An arginine in a loop just beyond a helix is the most distinctive residue of this site on the target, an ACT domain-containing protein from a Gemmatimonadota bacterium. The binder is an antibody Fv whose heavy chain (HC) and light chain (LC) meet around that arginine.

Target: MNEIIIPVKEPPGTLAAVSESLARARINIEFIEARVVGESGIIVLRVDRYDAALRILRDAGYRAVTEDALVLDLENRPGALAEVARRLADARIGIRSLRIVERAGERSLVALVADDPDAARRILEAERVGGGGT

Starting design: VH: QVQLVQSGAEVKKPGSSVKVSCKASGGTFNFHVLSWVRQAPGQGLEYLGYITDDPEGIRYNQKFKGRVTITADKSTSTAYMELSSLRSEDTAVYYCARSDFDPRYDKYFYYWGQGTMVTVSS VL: DVVMTQSPLSLPVTLGQPASISCRSSQSLLQIGGFTFLYWFQQRPGQSPRRLIYKVSNRDSGVPDRFSGSGSGTDFTLKISRVEAEDVGVYYCMQENVDGATFGQGTKLEIK

Co-folded model of the target and the binder:
Amino acid sequence: MNEIIIPVKEPPGTLAAVSESLARARINIEFIEARVVGESGIIVLRVDRYDAALRILRDAGYRAVTEDALVLDLENRPGALAEVARRLADARIGIRSLRIVERAGERSLVALVADDPDAARRILEAERVGGGGT
Amino acid sequence: QVQLVQSGAEVKKPGSSVKVSCKASGGTFNFHVLSWVRQAPGQGLEYLGYITDDPEGIRYNQKFKGRVTITADKSTSTAYMELSSLRSEDTAVYYCARSDFDPRYDKYFYYWGQGTMVTVSS
Amino acid sequence: DVVMTQSPLSLPVTLGQPASISCRSSQSLLQIGGFTFLYWFQQRPGQSPRRLIYKVSNRDSGVPDRFSGSGSGTDFTLKISRVEAEDVGVYYCMQENVDGATFGQGTKLEIK
């Protein structure tokens, strides 16, 4: 169930490189998707051996966002994070962390760890990037 | 540079087991895949299975299901292949081959042990 | 299960002449991400296999430029532009995937 999210500058080329690295580690990719965000983006993936995949990706120099984190595509402007925090607070959803992972021109990729991730996903679905295909 | 040194030749009786070791030296802290391959006299190469740095990263050629066990000891940089219920057709040279992950260089199936002759005879 | 089929199995060649070895897989070797893990190995008598070519067409350093690999999908070829005496041996193609690896039967290259 755990997803791995990798902020990247060149999503199509990096999807190929990530896929090769995981195949080299004998890790089966159950789901992989690239999404462009401005001039950069993310890779979202699920694998059969999560901890091993994280090790390989980090050894290859990728910055993996993991576990219950949600990745959001937000405007790169003052107050954008505060608006997300307010929407969750209004829904009584606790935030463990909220941080910018990447800035790409007019867009920001933001990682959110919430106490109730399913509820947070429903509220922020328009902003959410990635997620597993099932 | 990685060097792979395998255990010495063995003569075994049918029905017994053999355990071949493969010790790596000269390597670095790289993720790696360690594979076992055999070659019967006058025959081609036949793949047996692999083990990775991840303990759950083990897979076997289905032809050998239930007879091959691959293990590793990280503290000694040594991998092992055990073949049970030996038959005369298991007479072969057994090779270990090591694949080192490196994002800069391709070293997959690059390092090979010297081979271990296993003879199964009455 | 992926089956690798080599042709020919025996290849007598005159020194200085070209040689070509075919390798066919029972299914496409194209992986997610657009890469193919197809290798060529040389095995001299009494020795361990030596990698010559990786990922279809990439020659290892120290391998003479007279060796080249090509192909895609299910059909792959190793070519030697001018055979030399030291090229004698058995050549294997191999594919790898998450389940492991599969070798072709081998091609024995001999000097006529």
């Amino acid at each position: 169930m755990n997803e791995i999210i990798i902020p990247v500058k060149e999503p199509p080329g990096t999807l190929a490189a990530v896929s090769e690295s995981l195949a080299r580690a004998r890790i089966n990719i159950e789901f992989i998707e690239a999404r462009v965000v401005g001039e950069s983006g993310i890779i979202v993936l699920r694998v059969d051996r999560y901890d091993a995949a994280l090790r390989i990706l980090r050894d290859a120099g990728y910055r993996a966002v993991t576990e219950d984190a949600l990745v959001l595509d937000l405007e790169n402007r003052p107050g954008a994070l505060a608006e997300v925090a307010r929407r969750l607070a209004d829904a009584r959803i606790g935030i463990r962390s909220l941080r910018i992972v990447e800035r790409a021109g007019e867009r920001s990729l933001v990682a959110l760890v919430a106490d109730d991730p399913d509820a947070a996903r429903r509220i922020l679905e328009a902003e959410r990037v990635g997620g597993g295909g099932t | 540079q990685v060097q792979l040194v395998q255990s010495g030749a063995e003569v075994k009786k049918p029905g017994s087991s053999v355990k071949v070791s493969c010790k790596a030296s000269g390597g670095t802290f790289n993720f790696h895949v360690l594979s076992w391959v055999r070659q019967a006299p006058g025959q081609g190469l036949e793949y047996l299975g692999y083990i990775t740095d991840d303990p759950e990263g083990i897979r076997y050629n289905q032809k050998f299901k239930g007879r091959v066990t691959i293990t590793a000891d990280k503290s000694t940089s040594t991998a092992y292949m055990e073949l049970s219920s030996l038959r005369s057709e298991d007479t072969a040279v057994y090779y270990c081959a090591r694949s080192d992950f490196d994002p800069r260089y391709d070293k997959y199936f690059y390092y090979w042990g010297q081979g271990t002759m296993v003879t199964v005879s009455s | 299960d992926v089956v690798m089929t080599q042709s020919p199995l025996s290849l007598p060649v005159t020194l200085g002449q070209p040689a070509s070895i075919s390798c066919r897989s029972s299914q496409s070797l194209l992986q997610i991400g657009g890469f193919t893990f197809l290798y060529w190995f040389q095995q001299r008598p009494g020795q361990s296999p030596r990698r010559l070519i990786y990922k279809v067409s990439n020659r290892d350093s120290g391998v003479p430029d007279r060796f080249s690999g090509s192909g895609s999908g299910t059909d792959f070829t190793l070519k030697i532009s001018r055979v030399e005496a030291e090229d004698v041996g058995v050549y294997y193609c191999m594919q790898e995937n998450v389940d492991g690896a599969t070798f072709g039967q081998g091609t024995k290259l001999e000097i006529k």

Every structure and outcome here reflects a computed view of the interface, with nothing measured at the bench. Numbering is sequential along each chain, and HC or LC marks a binder residue. The loop arginine is target R26.

## Round 1: CDR-H1 and CDR-L3

Entry note: the HC F31->Y, LC E96->R variant is predicted to bind far less tightly than the starting design. HC F31 rests on target A25 and I56, while LC E96 forms salt bridges with target R24 and R26. The variant cannot be placed reliably. Putting an arginine against those arginines is a likely cause, though the tyrosine hydroxyl may contribute. The start remains the working design.

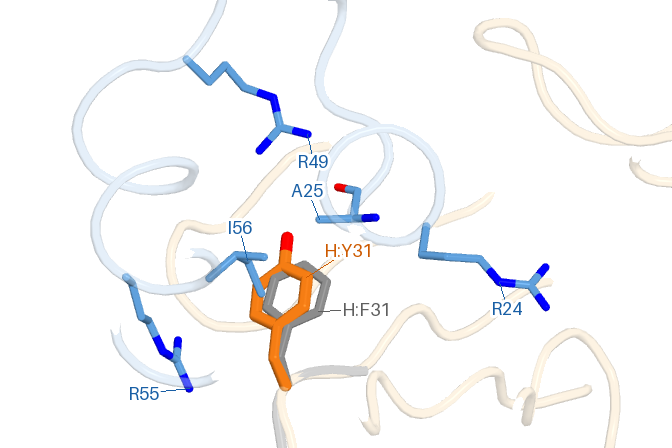
HC F31->Y, laid onto the earlier pose near target A25 and I56, with the old side chain gray, the new one orange and target residues blue. The close-ups each come from a single predicted structure, whose polar contacts are dashed; the text goes by what most predictions agree on, which may be fewer bonds.

## Round 2: CDR-H1

Of the working design and the HC H32->F variant, the better predicted binder is the working design. HC H32 has no steady target contact, yet phenylalanine leaves the pose uncertain. The contacts do not explain this loss.

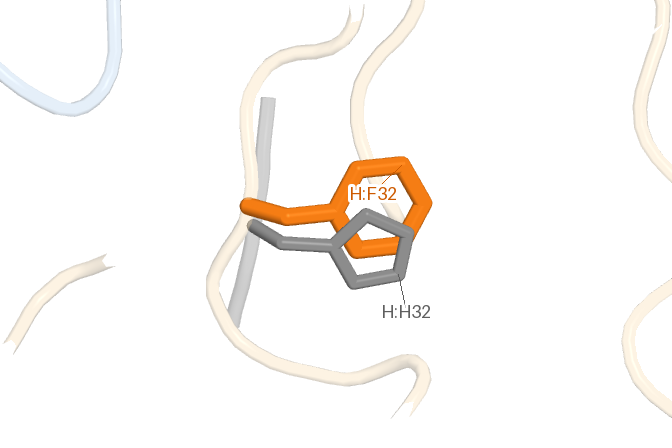
HC H32->F, with no target residue close enough to draw.

## Round 3: CDR-L1 and CDR-L2

Checking LC F37->Y with LC K55->I in silico suggests a large downgrade. LC F37 lies against target E20, A23 and R24, and LC K55 pairs its charge with E20. No dependable pose emerges afterward. Isoleucine cannot supply that salt bridge, but its effect is not separated from the tyrosine's.

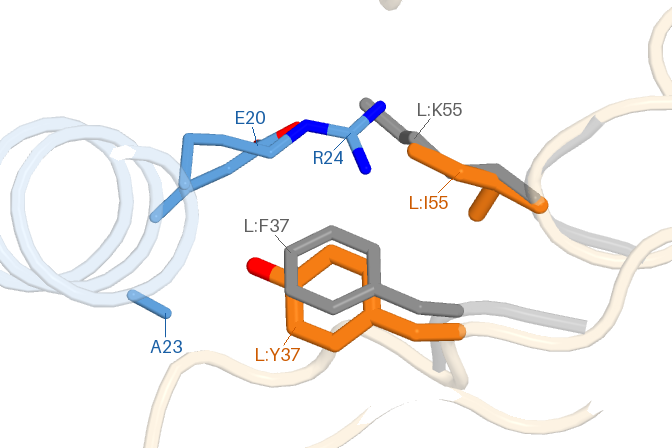
LC F37->Y and LC K55->I, overlaid on the earlier pose beside target E20, A23 and R24.

## Round 4: CDR-H3 and CDR-L3

With HC F101->Y and LC E96->M, the binder likely ranks below the working design. HC F101 nestles among target S21, R24, I56 and A60, whereas the variant's placement is unresolved. Tyrosine brings a hydroxyl to a partly nonpolar patch, and methionine removes the charge facing target R24 and R26. Either could be costly.

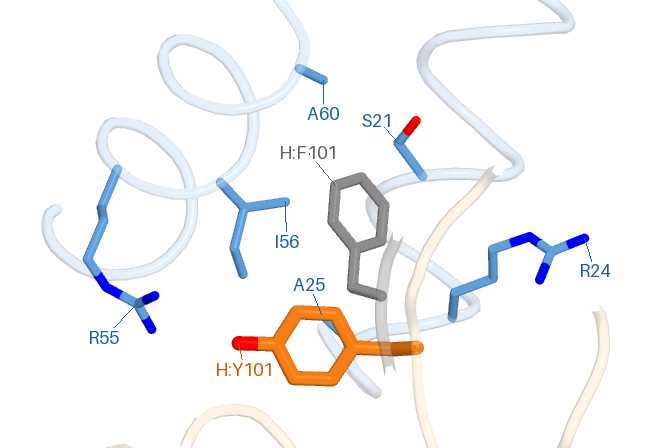
HC F101->Y among target S21, R24, I56 and A60.

## Round 5: CDR-H3

Carrying HC D102->T, the modelled complex appears far more stable than that of the working design. Neither side chain touches the target steadily, but other contacts shift. HC F31 trades target A25 for R55 and D59, while HC F101 leaves target S21 and A60 for A25. A neutral, branched residue may help indirectly by reshaping the loop. This variant becomes the working design.

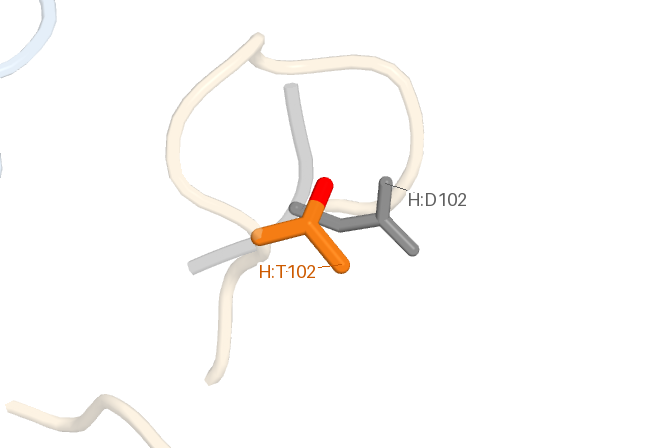
HC D102->T, with no target residue within drawing range.

## Round 6: CDR-H2

Predicted binding with HC D54->E worsens sharply. The aspartate bridges to target R49 and sits against A52; with glutamate, no reliable arrangement is found. Since the charge is preserved, the extra methylene probably spoils a close fit.

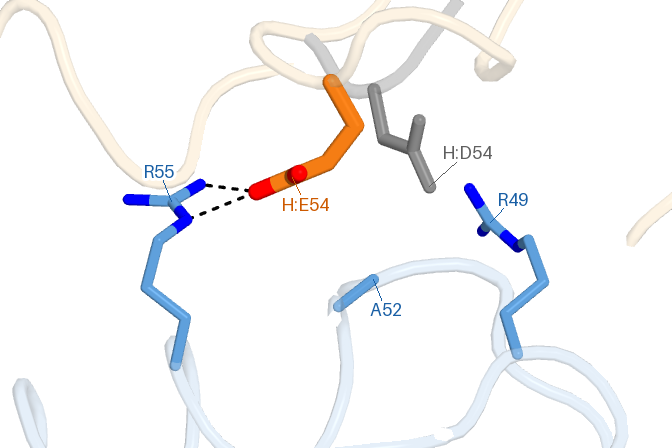
HC D54->E beside target R49, A52 and R55.

## Round 7: CDR-H2 and CDR-H3

Entry note: the HC D54->G, HC Y108->N variant is expected to bind much less tightly than the working design. Glycine removes the acid that meets target R49, and asparagine replaces the ring lying on target R24. The resulting pose is uncertain, and either loss could be responsible.

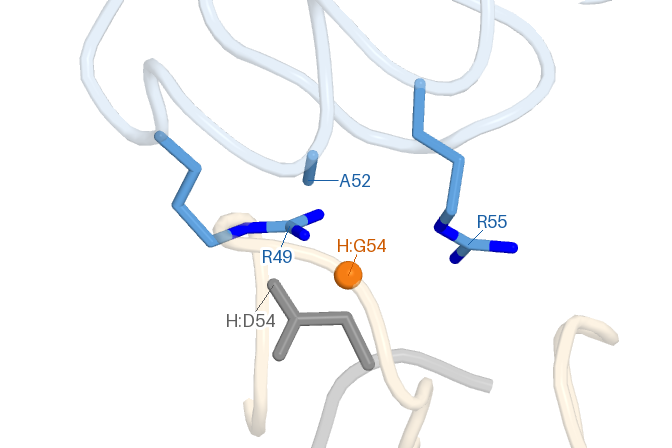
HC D54->G, superimposed on the earlier pose near target R49, A52 and R55.

## Round 8: CDR-L3

Between the working design and the LC V98->H variant, the prediction strongly favors the working design. Valine fits against target R26 and N28, while the histidine variant has no settled placement. A larger, polar ring may be hard to accommodate against this target loop.

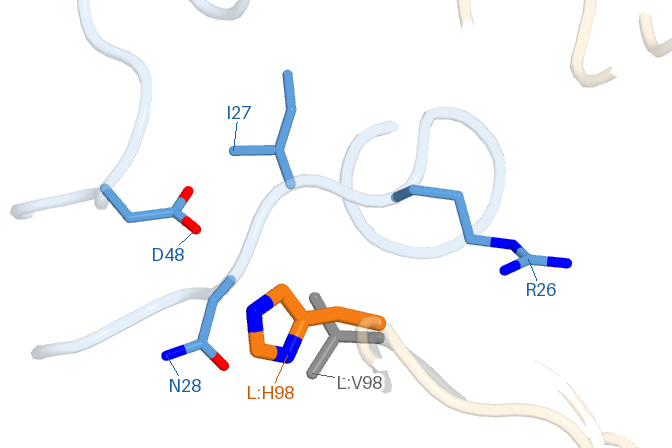
LC V98->H near target R26, I27, N28 and D48.

## Round 9: CDR-H3 and CDR-L3

Checked in silico, HC Y105->T with LC D99->Q looks like a major downgrade. The tyrosine covers target E20 and R24, but threonine only grazes R24. HC F31 and HC R104 also lose packing, although HC F101 gains target I56. LC position 99 makes no steady contact either way. Lost aromatic surface is a plausible cause, but the pair does not isolate it.

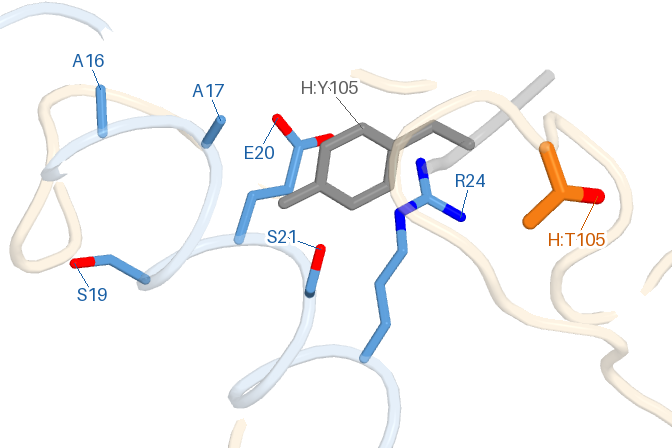
HC Y105->T facing the target helix around E20 and R24.

## Round 10: CDR-H3 and CDR-L1

With HC F109->K and LC L30->V, the binder likely ranks above the working design. Neither position holds a steady target contact before or after, but the backbone of LC G100 gains a hydrogen bond to target R26. The benefit seems indirect and cannot be assigned to either change alone. Both enter the working design.

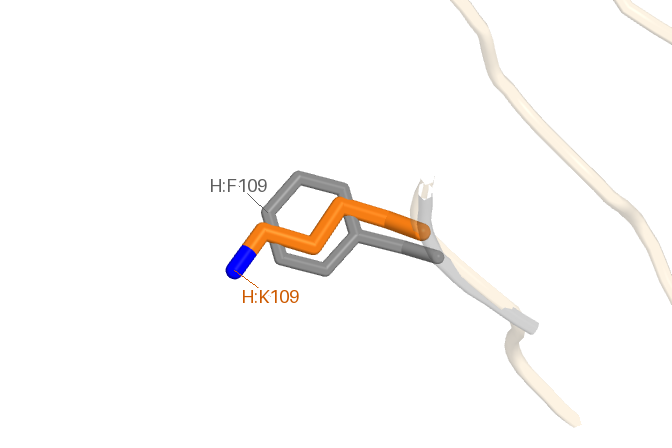
HC F109->K, with no target residue near enough to show.

## Round 11: CDR-H2

Carrying HC Y50->G and HC D53->K, the computed complex appears far less stable. The tyrosine leans on target R26, which glycine hardly reaches. The aspartate's salt bridge to target R55 disappears, and lysine finds no steady partner. HC D106 also loses its bridge to target R24. Both lost packing and reversed charge may contribute.

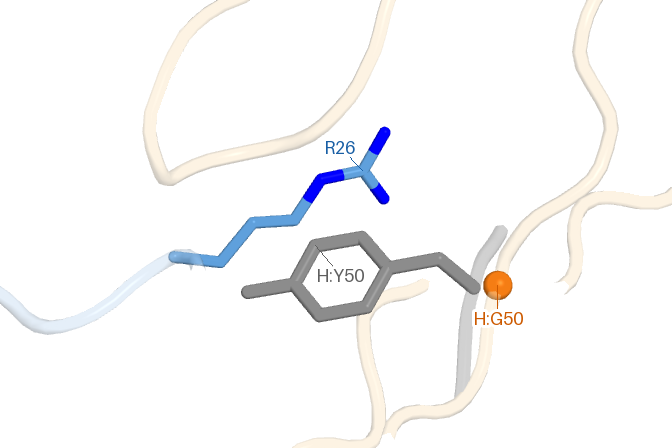
HC Y50->G beside target R26.

## Round 12: CDR-H1

Predicted binding with HC S35->A holds. Serine only brushes target R26, and alanine has no steady contact, while HC Y47 gains a hydrogen bond to that arginine. The serine hydroxyl seems dispensable, but the change is not carried forward.

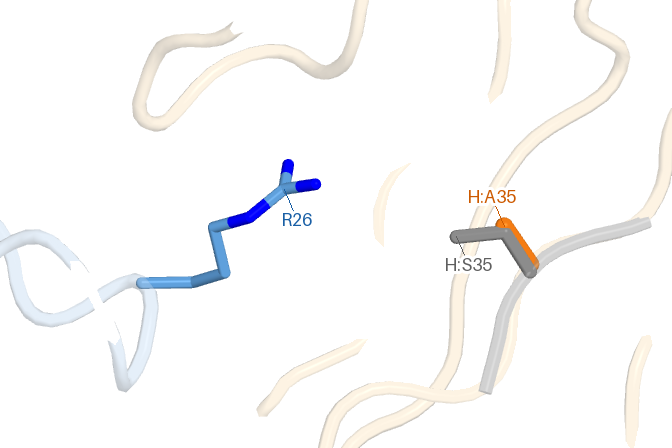
HC S35->A near target R26.

## Round 13: CDR-H2 and CDR-L3

Entry note: the HC E56->D, LC E96->Y variant is predicted to bind far less tightly than the working design. Either acid at HC position 56 merely skims target R49. LC Y96 still lies against target R26 but cannot keep the salt bridge, and HC contacts with target A25, I56 and D59 are lost elsewhere. Every pair replacing LC E96 has fared worse, suggesting that its charge matters, though none isolates it.

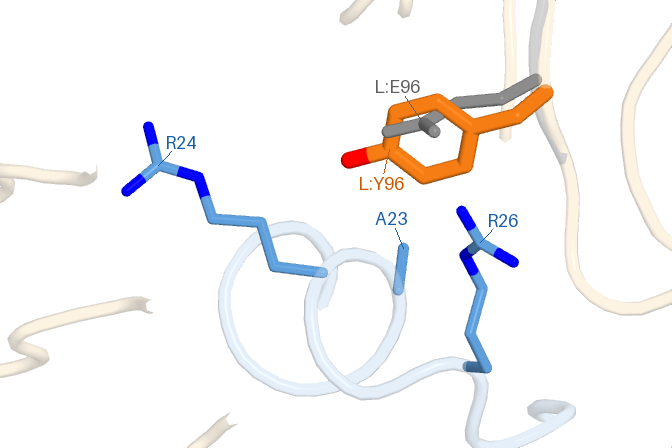
LC E96->Y beside target A23, R24 and R26.

## Round 14: CDR-H3

Of the working design and the HC R104->K variant, neither is clearly the better predicted binder. Arginine makes backbone-mediated hydrogen bonds with target D59, whereas lysine lightly touches D59 and A60. Those bonds may add little, at least while the positive charge stays. The working design keeps arginine.

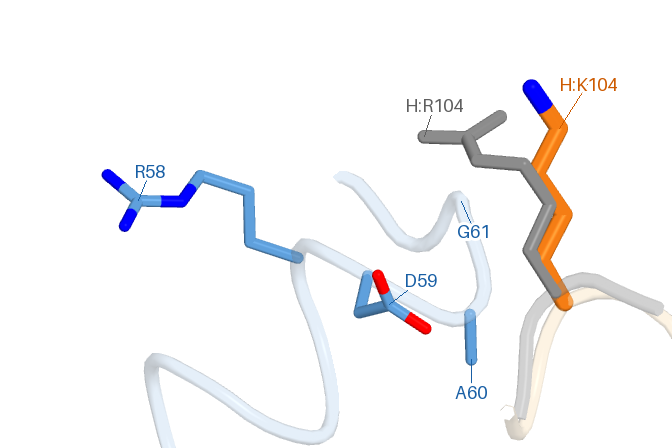
HC R104->K near target R58, D59, A60 and G61.

## Round 15: CDR-L3

Checked in silico, LC N97->S looks like a wash. Both residues hydrogen-bond to target R26 through their backbone, which probably explains the tolerance. The LC G100 bond to that arginine drops out without evident cost, so it may not explain the gain in round 10. Asparagine stays.

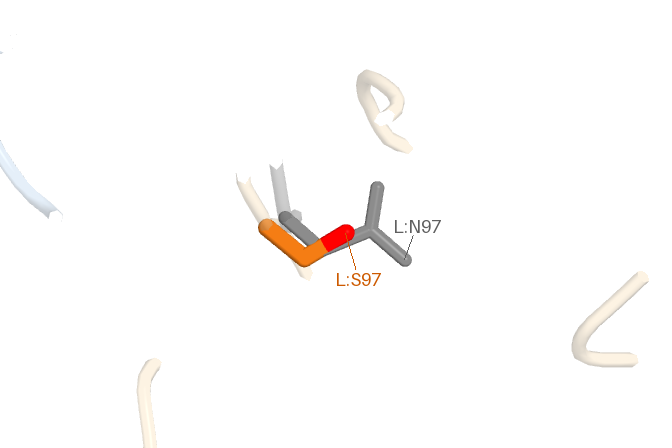
LC N97->S, with no target residue close enough to appear.

## Round 16: CDR-H1 and CDR-H2

With HC F31->I and HC E56->Q, the binder likely ranks below the working design. Phenylalanine spans target R55, I56 and D59, while isoleucine sits on A25 and I56. HC position 56 remains marginal to target R49. HC N30, HC P103 and HC D106 lose their respective contacts with target D59, I56 and R24. The broad ring may seat these loops better, though the lost acid could also matter.

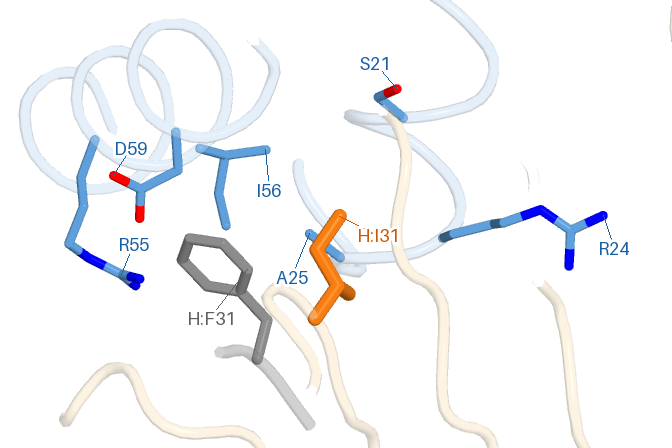
HC F31->I among target A25, R55, I56 and D59.

## Round 17: CDR-H2 and CDR-H3

Carrying HC T52->R and HC F101->W, the modelled complex appears much less stable. HC T52 abuts target R26, and HC F101 rests on target R24 and A25. The variant yields no trustworthy pose. Repulsion between arginines and crowding by tryptophan are both plausible.

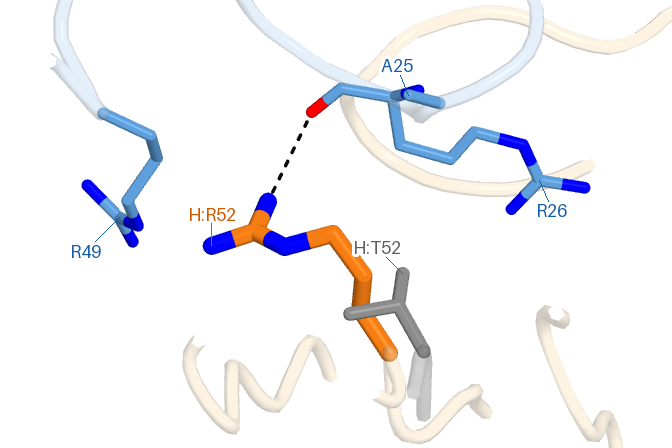
HC T52->R near target A25, R26 and R49.

## The resulting design

The best design overall comes from round 10 and carries HC D102->T, HC F109->K and LC L30->V. It is predicted to bind far better than the start, with moderate confidence in its interface.

Final design: VH: QVQLVQSGAEVKKPGSSVKVSCKASGGTFNFHVLSWVRQAPGQGLEYLGYITDDPEGIRYNQKFKGRVTITADKSTSTAYMELSSLRSEDTAVYYCARSDFTPRYDKYKYYWGQGTMVTVSS VL: DVVMTQSPLSLPVTLGQPASISCRSSQSLVQIGGFTFLYWFQQRPGQSPRRLIYKVSNRDSGVPDRFSGSGSGTDFTLKISRVEAEDVGVYYCMQENVDGATFGQGTKLEIK

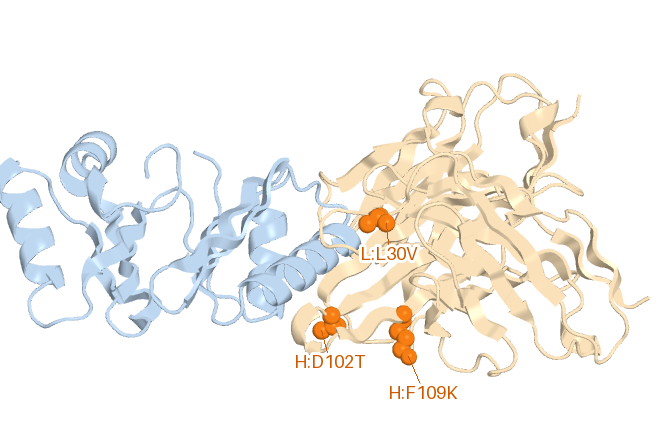
The whole final complex, with the target pale blue, the binder pale orange and side chains that differ from the start as orange spheres.

## What this target wants

The predictions favor acids facing the target's arginines: LC E96 at R26, HC D53 at R55, HC D106 at R24, and specifically the short aspartate of HC D54 at R49. In return, LC K55 and HC R59 offer positive charges to target E20 and D48.

Around target R26, they favor compact side chains at LC V98 and HC T52, the ring of HC Y50, and backbone hydrogen bonds from CDR-L3. Phenylalanines at HC 31, HC 101, LC 35 and LC 37 cover the target helices. Single changes support the preferences at HC D54 and LC V98; the rest rely on paired changes or modelled contacts alone.

The predicted gains come from loop positions without steady target contact, most clearly threonine at HC 102, although HC H32->F shows that such positions can also do harm. The predictions favor exploring there while avoiding reversed or removed salt-bridge charges, added bulk at close contacts, and the loss of interface rings.